Target, an HTH cro/C1-type domain-containing protein: MNMFNPPHPGEFIKEVFLEPYGISYRTVAAKLKVSPSTFQRLIKQQSNVTPEMALRLSKTLGRSPESWLIMQDNYNLWQAKQNLNIDEVEKLAIPV

Starting binder, a nanobody (VHH): EVQLVESGGGLVQPGGSLTLSCAASGFPVNTATMAWYRQAPGKKRELVAFILSDGETDYMDSVKGRFTISRDNAKNSVYLQMNSLRAEDTAVYYCAAFRHGRGPSSWGQGTLVTVSS

The two are predicted to dock like this:
Amino acid sequence: MNMFNPPHPGEFIKEVFLEPYGISYRTVAAKLKVSPSTFQRLIKQQSNVTPEMALRLSKTLGRSPESWLIMQDNYNLWQAKQNLNIDEVEKLAIPV
Amino acid sequence: EVQLVESGGGLVQPGGSLTLSCAASGFPVNTATMAWYRQAPGKKRELVAFILSDGETDYMDSVKGRFTISRDNAKNSVYLQMNSLRAEDTAVYYCAAFRHGRGPSSWGQGTLVTVSS
């Protein structure tokens, strides 16, 4: 995926689902069946969306579990691109 | 620098249609999540629709089936087609770019949509 500085899922959830509706972190955590601290770490971008969390988010907030995972992957890939010296990594030559 | 300029608002009767435009400068619109927000008098600003950089769209429930967000990369612009307008859609509409770590992009003056008889 060729995205430029994509959002973390936590930032996206905050802007799309919390702020427009005035919904508290505690309310969403209760619906997700996770602790408030677990959900707060996600919103603060301090944890990744796991497959389990993607399933929970899909049920509670909508969108597919795959959509949540892809959003996390796009964010992680962008962060890795900023920190990795990819020019040192070599292509494998495979004899024919 | 980033600029977002909304246009296309106006007075329309219930059941009518409008198209809002958002002209962006300072970044390519296809590298960001672009969104429309609205704010009615005395209410909090709310997200209406968004389009991801890969073109995927979504809408808040109250506008699904009536509003369509789209993007024209050649004009570096984002649009909101609003159909079957209702009095409750009366608000100032704002365009925003969702760019990680920077918060919403600058908010212009917005464009006023008034739906009344």

Residues are numbered sequentially along each chain, not by an antibody scheme. The site combined target helices, carrying Glu11, Phe12, Glu15 and Val16, with the loop residues Phe4, Asn5, Pro7 and Arg63. Every structure and outcome here was computed, and no affinity was measured.

In the starting binder's CDR2, Phe50 and Leu52 lay against target Phe12. Phe50 also touched target Arg63, which formed salt bridges with binder Glu56 and Asp58. In CDR3, Phe98 rested on target Glu11 and Glu15, while His100 met target Asn5 and Pro7 and made a backbone hydrogen bond to Asn5. Thr31 of CDR1 touched target Phe4, and framework Leu47 touched target Val16. Each design was built from the incumbent, the best binder so far, and compared with it.

E56D/H100T on the target: probable impairment, by prediction. The substitutions shortened the CDR2 acid that paired with target Arg63 and removed the CDR3 ring beside target Asn5 and Pro7. The design could not be placed reliably on the target, and neither substitution could be singled out. The starting binder remained the incumbent.

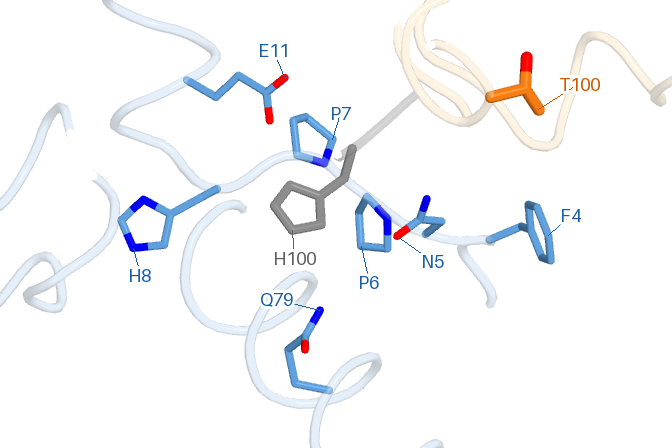
H100T, laid onto the earlier pose near target Asn5, Pro7 and Glu11, with the old side chain gray, the new one orange and target residues blue. Dashes in these pictures mark polar contacts in a single prediction; the text follows the consensus of the predictions, so the two can differ.

Should the binder carry H100T alone, its predicted affinity for the target would fall. This substitution was enough to leave the pose uncertain. A short, branched threonine may have been unable to cover target Asn5 and Pro7 as histidine had.

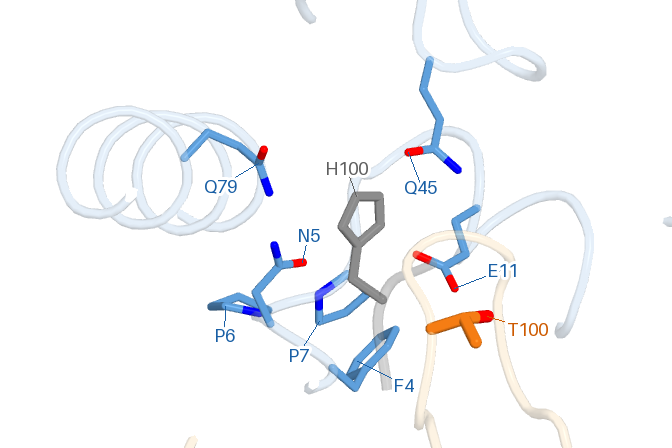
H100T beside target Phe4, Asn5, Pro6, Pro7 and Glu11.

T33F/D54V — computed call: worse. Thr33 in CDR1 had only grazed target Pro7, and Asp54 in CDR2 had no consistent partner. Both became more hydrophobic, but no dependable pose emerged to show which change mattered.

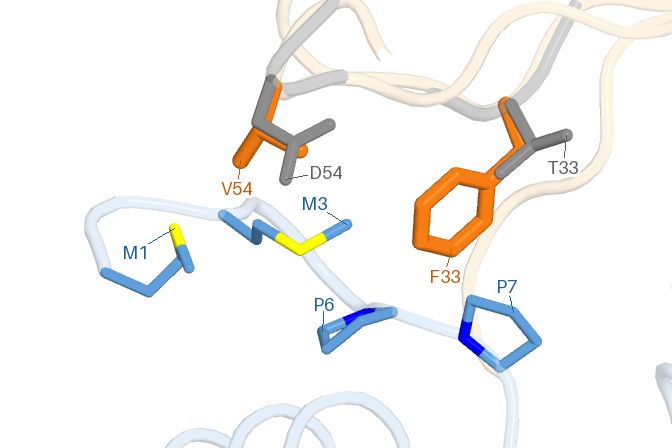
T33F/D54V, laid onto the earlier pose near target Met1, Met3, Pro6 and Pro7.

P28T on the target: a predicted impairment. Pro28 in CDR1 had made no lasting contact, yet the threonine design had no clear placement. Proline restricts the backbone, so it may have helped by shaping the loop.

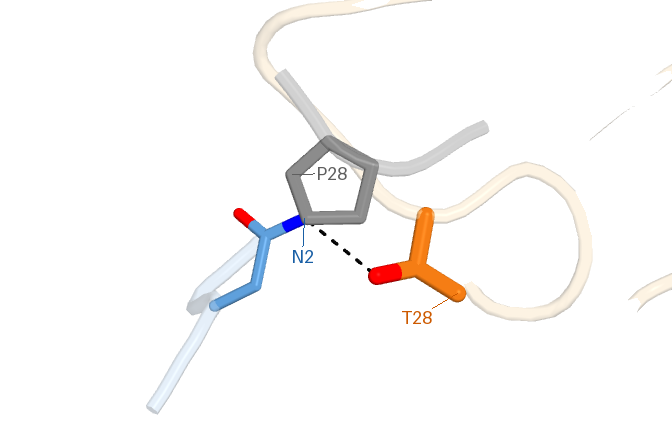
P28T near target Asn2.

With D54R, the binder's affinity was expected to drop. The substitution reversed a CDR2 charge that had no regular target partner, and the pose became unreliable. The contacts did not explain the loss.

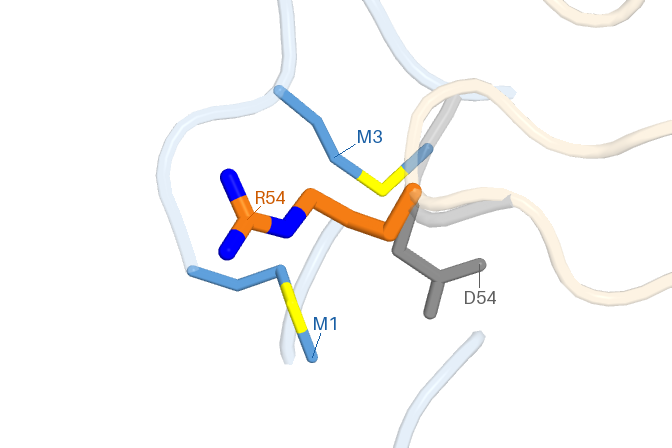
D54R, laid onto the earlier pose near target Met1 and Met3.

L52Q — predicted call: worse. Binder Leu52 had lain against target Phe12, and the glutamine design found no convincing pose. A polar amide was probably a poorer partner for that aromatic ring than leucine's hydrocarbon.

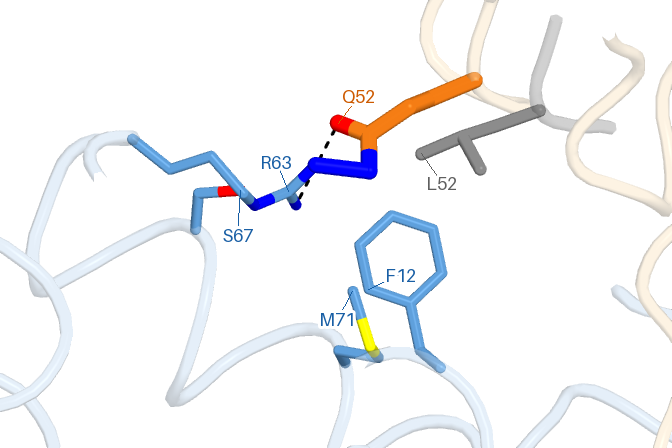
L52Q among target Phe12, Arg63, Ser67 and Met71.

E56F on the target: probable impairment, as modelled. Phenylalanine could not supply the salt bridge that binder Glu56 had made with target Arg63. Losing it was a plausible cause, although the new pose was too uncertain to read. The starting binder was still the incumbent.

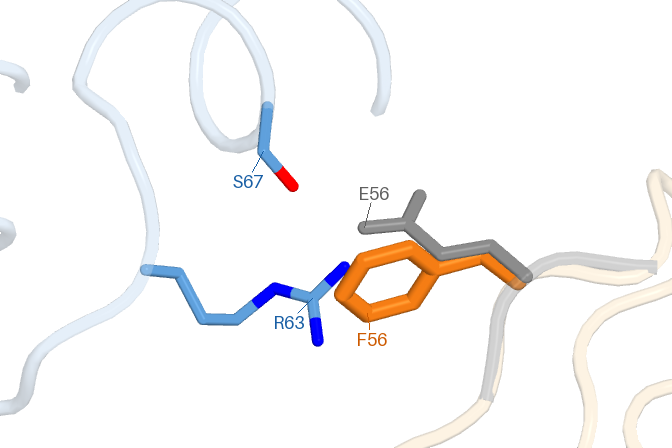
E56F, laid onto the earlier pose near target Arg63 and Ser67.

Should the binder carry F50D/E56D, its predicted affinity would rise sharply. Where binder Phe50 had touched target Phe12 and Arg63, Asp50 formed a salt bridge with Arg63. Binder Asp56 kept the bridge that glutamate had made and added a hydrogen bond to target Ser67. The pose shifted: binder Leu52 and Asp58 settled against target Arg63, Asp58 hydrogen-bonded to its backbone, and binder His100 lost its backbone bond to target Asn5.

An arginine's guanidinium group can engage several carboxylates, so surrounding it with short acids was a likely source of the gain. Neither substitution was tested alone, and the credit belonged to the pair. This design became the incumbent.

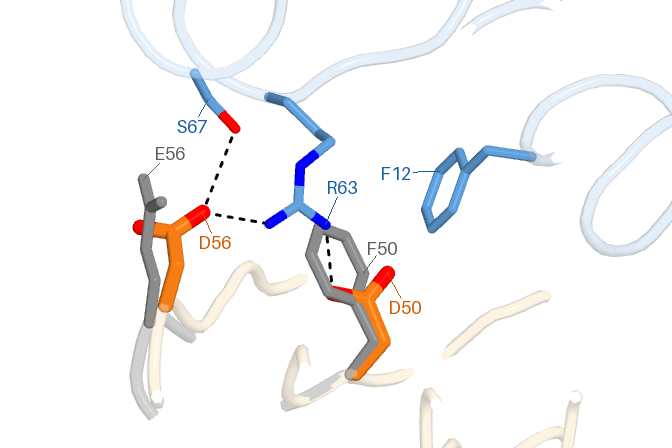
F50D/E56D near target Phe12, Arg63 and Ser67, with the old binder laid onto the new pose.

T57I — computed call: better. This CDR2 position only brushed target Arg63, whether as threonine or isoleucine, and binder Leu52 lost its contact with that arginine. The contacts offered no explanation for the gain. The incumbent now carried F50D/E56D/T57I.

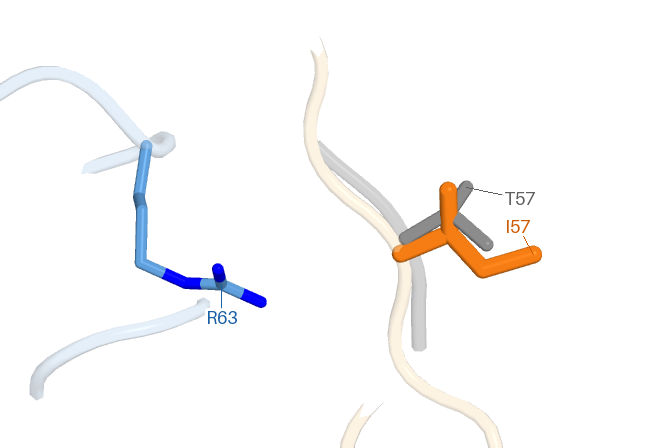
T57I beside target Arg63.

H100S on the target: a predicted impairment. In the incumbent, His100 again had its backbone bond to target Asn5, lay against Pro7 and hydrogen-bonded to Glu15. Serine kept the Asn5 and Pro7 contacts and added hydrogen bonds to target Glu11 and the Asn5 backbone, but lost Glu15. Binder Thr33 and Leu47 also gained contact with target Phe12 and Val16, respectively. The histidine ring and its reach to Glu15 were apparently worth more than these additions.

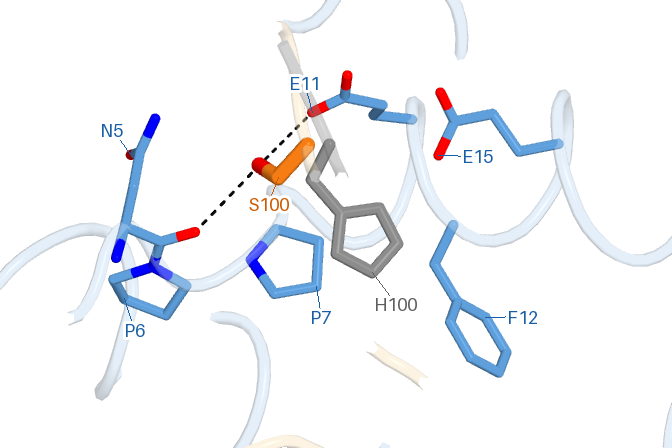
H100S among target Asn5, Pro7, Glu11, Phe12 and Glu15.

With H100K, affinity for the target was predicted to fall steeply. Lysine lay along target Asn5 and Glu11 and hydrogen-bonded to Asn5 and the Pro6 backbone, but gave up histidine's contacts with target Pro7 and Glu15. Binder Gly101 lost its backbone bond to target Glu11, while Leu47 gained contact with target Val16. Acidic neighbours might seem to invite a lysine, but its long, flexible chain probably disturbed the seating of CDR3.

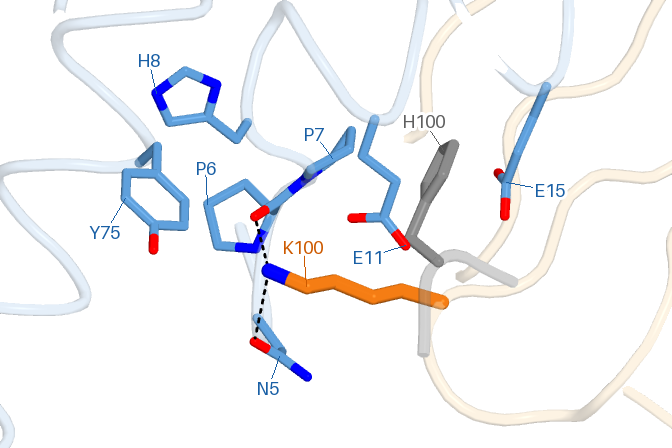
H100K among target Asn5, Pro6, Pro7, Glu11 and Glu15.

F98T — predicted call: far worse. The incumbent's Phe98 spanned target Glu15 and Val16, whereas threonine reached only Glu15. The large ring seemed to cover this helix surface in a way the small side chain could not.

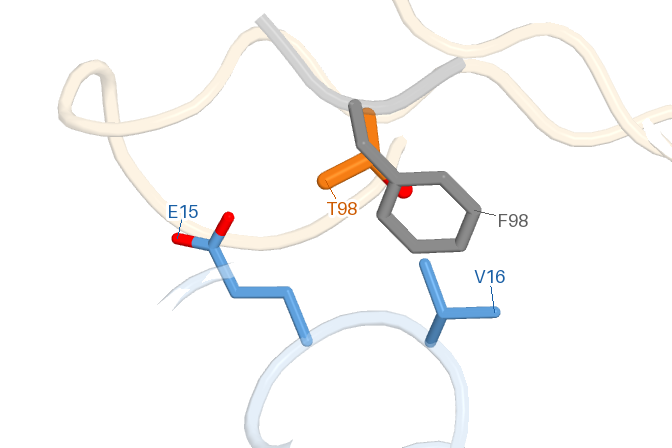
F98T beside target Glu15 and Val16.

S53F/H100K on the target: a large predicted impairment. In CDR2, Ser53 had touched target Phe4, and phenylalanine met Pro6 and Pro7 instead. Binder Lys100 formed a salt bridge with target Glu11 and bonded to the Pro6 backbone, but again lacked histidine's Pro7 and Glu15 contacts. New contacts from binder Leu47 to target Val16, and from Leu52 and Asp56 to target Arg63, did not rescue the design. H100K alone had already been very costly, so the effect of S53F remained unclear.

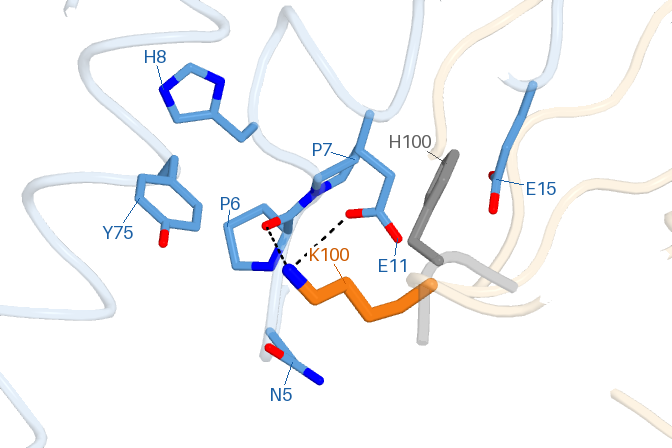
H100K in the S53F/H100K design, near target Asn5, Pro6, Pro7, Glu11 and Glu15.

Should the binder carry N30Y, its predicted affinity would hold about steady. Neither side chain at this CDR1 position engaged the target consistently, which may be why the swap was tolerated. Binder Thr31 picked up target Phe4, and Leu47 picked up target Val16, without clear benefit. The substitution was not carried forward.

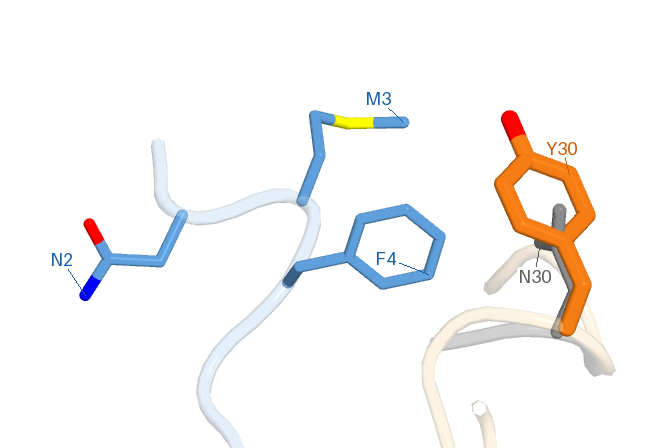
N30Y near target Asn2, Met3 and Phe4.

D50W/F98V — computed call: far worse. A bulky tryptophan replaced an acid paired with target Arg63, and a small valine replaced the ring over target Glu15 and Val16. No trustworthy pose resulted. Either change could have hurt, and their shares could not be separated.

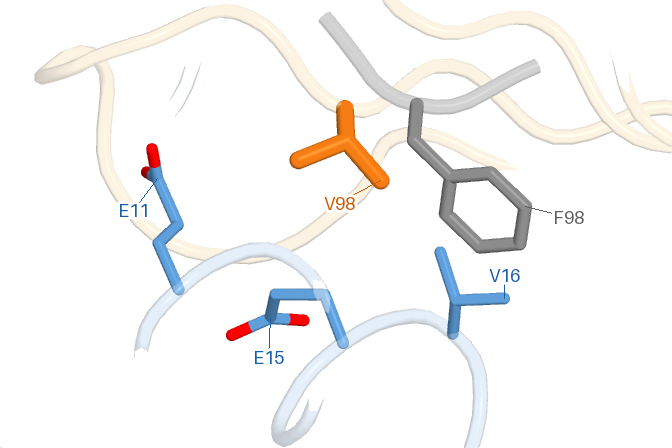
F98V in the D50W/F98V design, near target Glu11, Glu15 and Val16.

R102L on the target: probable impairment, by prediction. Both arginine and leucine at this CDR3 position only skimmed target Asn5. The binder lost a positive charge, but the contacts did not account for the result.

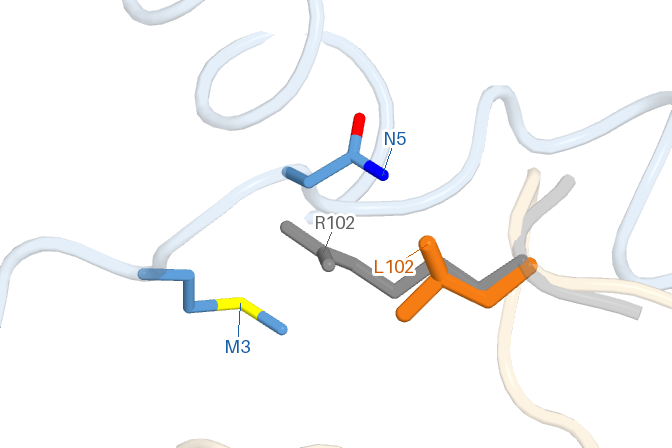
R102L near target Met3 and Asn5.

With D56S/D58Q, the binder's affinity was expected to fall a long way. Binder Ser56 hydrogen-bonded to target Arg63, replacing aspartate's salt bridge and losing its bond to target Ser67. Binder Gln58 still lay against Arg63 and bonded to its backbone, and His100 gained contact with target Glu11. The loss of negative charge around the arginine was the likeliest cause, though neither substitution was isolated.

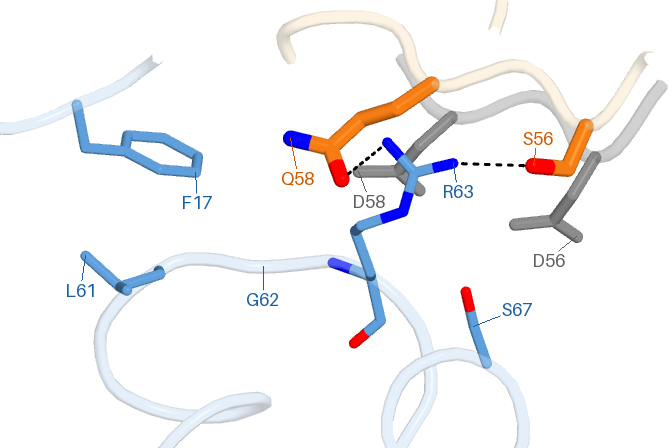
D56S/D58Q among target Phe17, Gly62, Arg63 and Ser67.

The best design overall carried F50D/E56D/T57I. It had a confidently modelled interface and was predicted to bind far better than the starting nanobody.

Final binder: EVQLVESGGGLVQPGGSLTLSCAASGFPVNTATMAWYRQAPGKKRELVADILSDGDIDYMDSVKGRFTISRDNAKNSVYLQMNSLRAEDTAVYYCAAFRHGRGPSSWGQGTLVTVSS

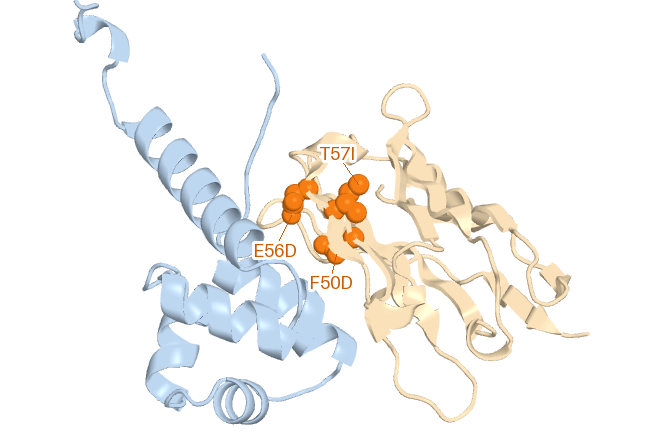
The whole final complex, with the target pale blue, the binder pale orange and the F50D/E56D/T57I side chains as orange spheres.

The predictions favored an acidic CDR2 around target Arg63. Binder Asp50 and Asp56 supplied salt bridges, Asp56 also reached target Ser67, and Asp58 held the arginine's backbone. Beside them, the preferred residues were a hydrophobic Leu52 against target Phe12 and, for reasons the contacts did not reveal, Ile57. In CDR3 they favored rings: Phe98 over target Glu15 and Val16, and His100 among target Asn5, Pro7 and Glu15, with the Gly101 backbone bonded to target Glu11.

Other binder residues completed the interface, although their preferences were less well explored. Ser53 and Asp54 touched target Phe4, and Asp54 hydrogen-bonded to target Asn74. Framework Tyr37, Leu47 and Trp107, which were never varied, together met target Val16, Phe17, Pro20 and Tyr21.

The predictions argued against stripping the acids around target Arg63, putting a polar amide at binder position 52, shrinking Phe98, or exchanging His100 for a small polar residue or lysine. They also advised care with binder Pro28 and Arg102, where substitutions were costly despite little or no direct contact with the target.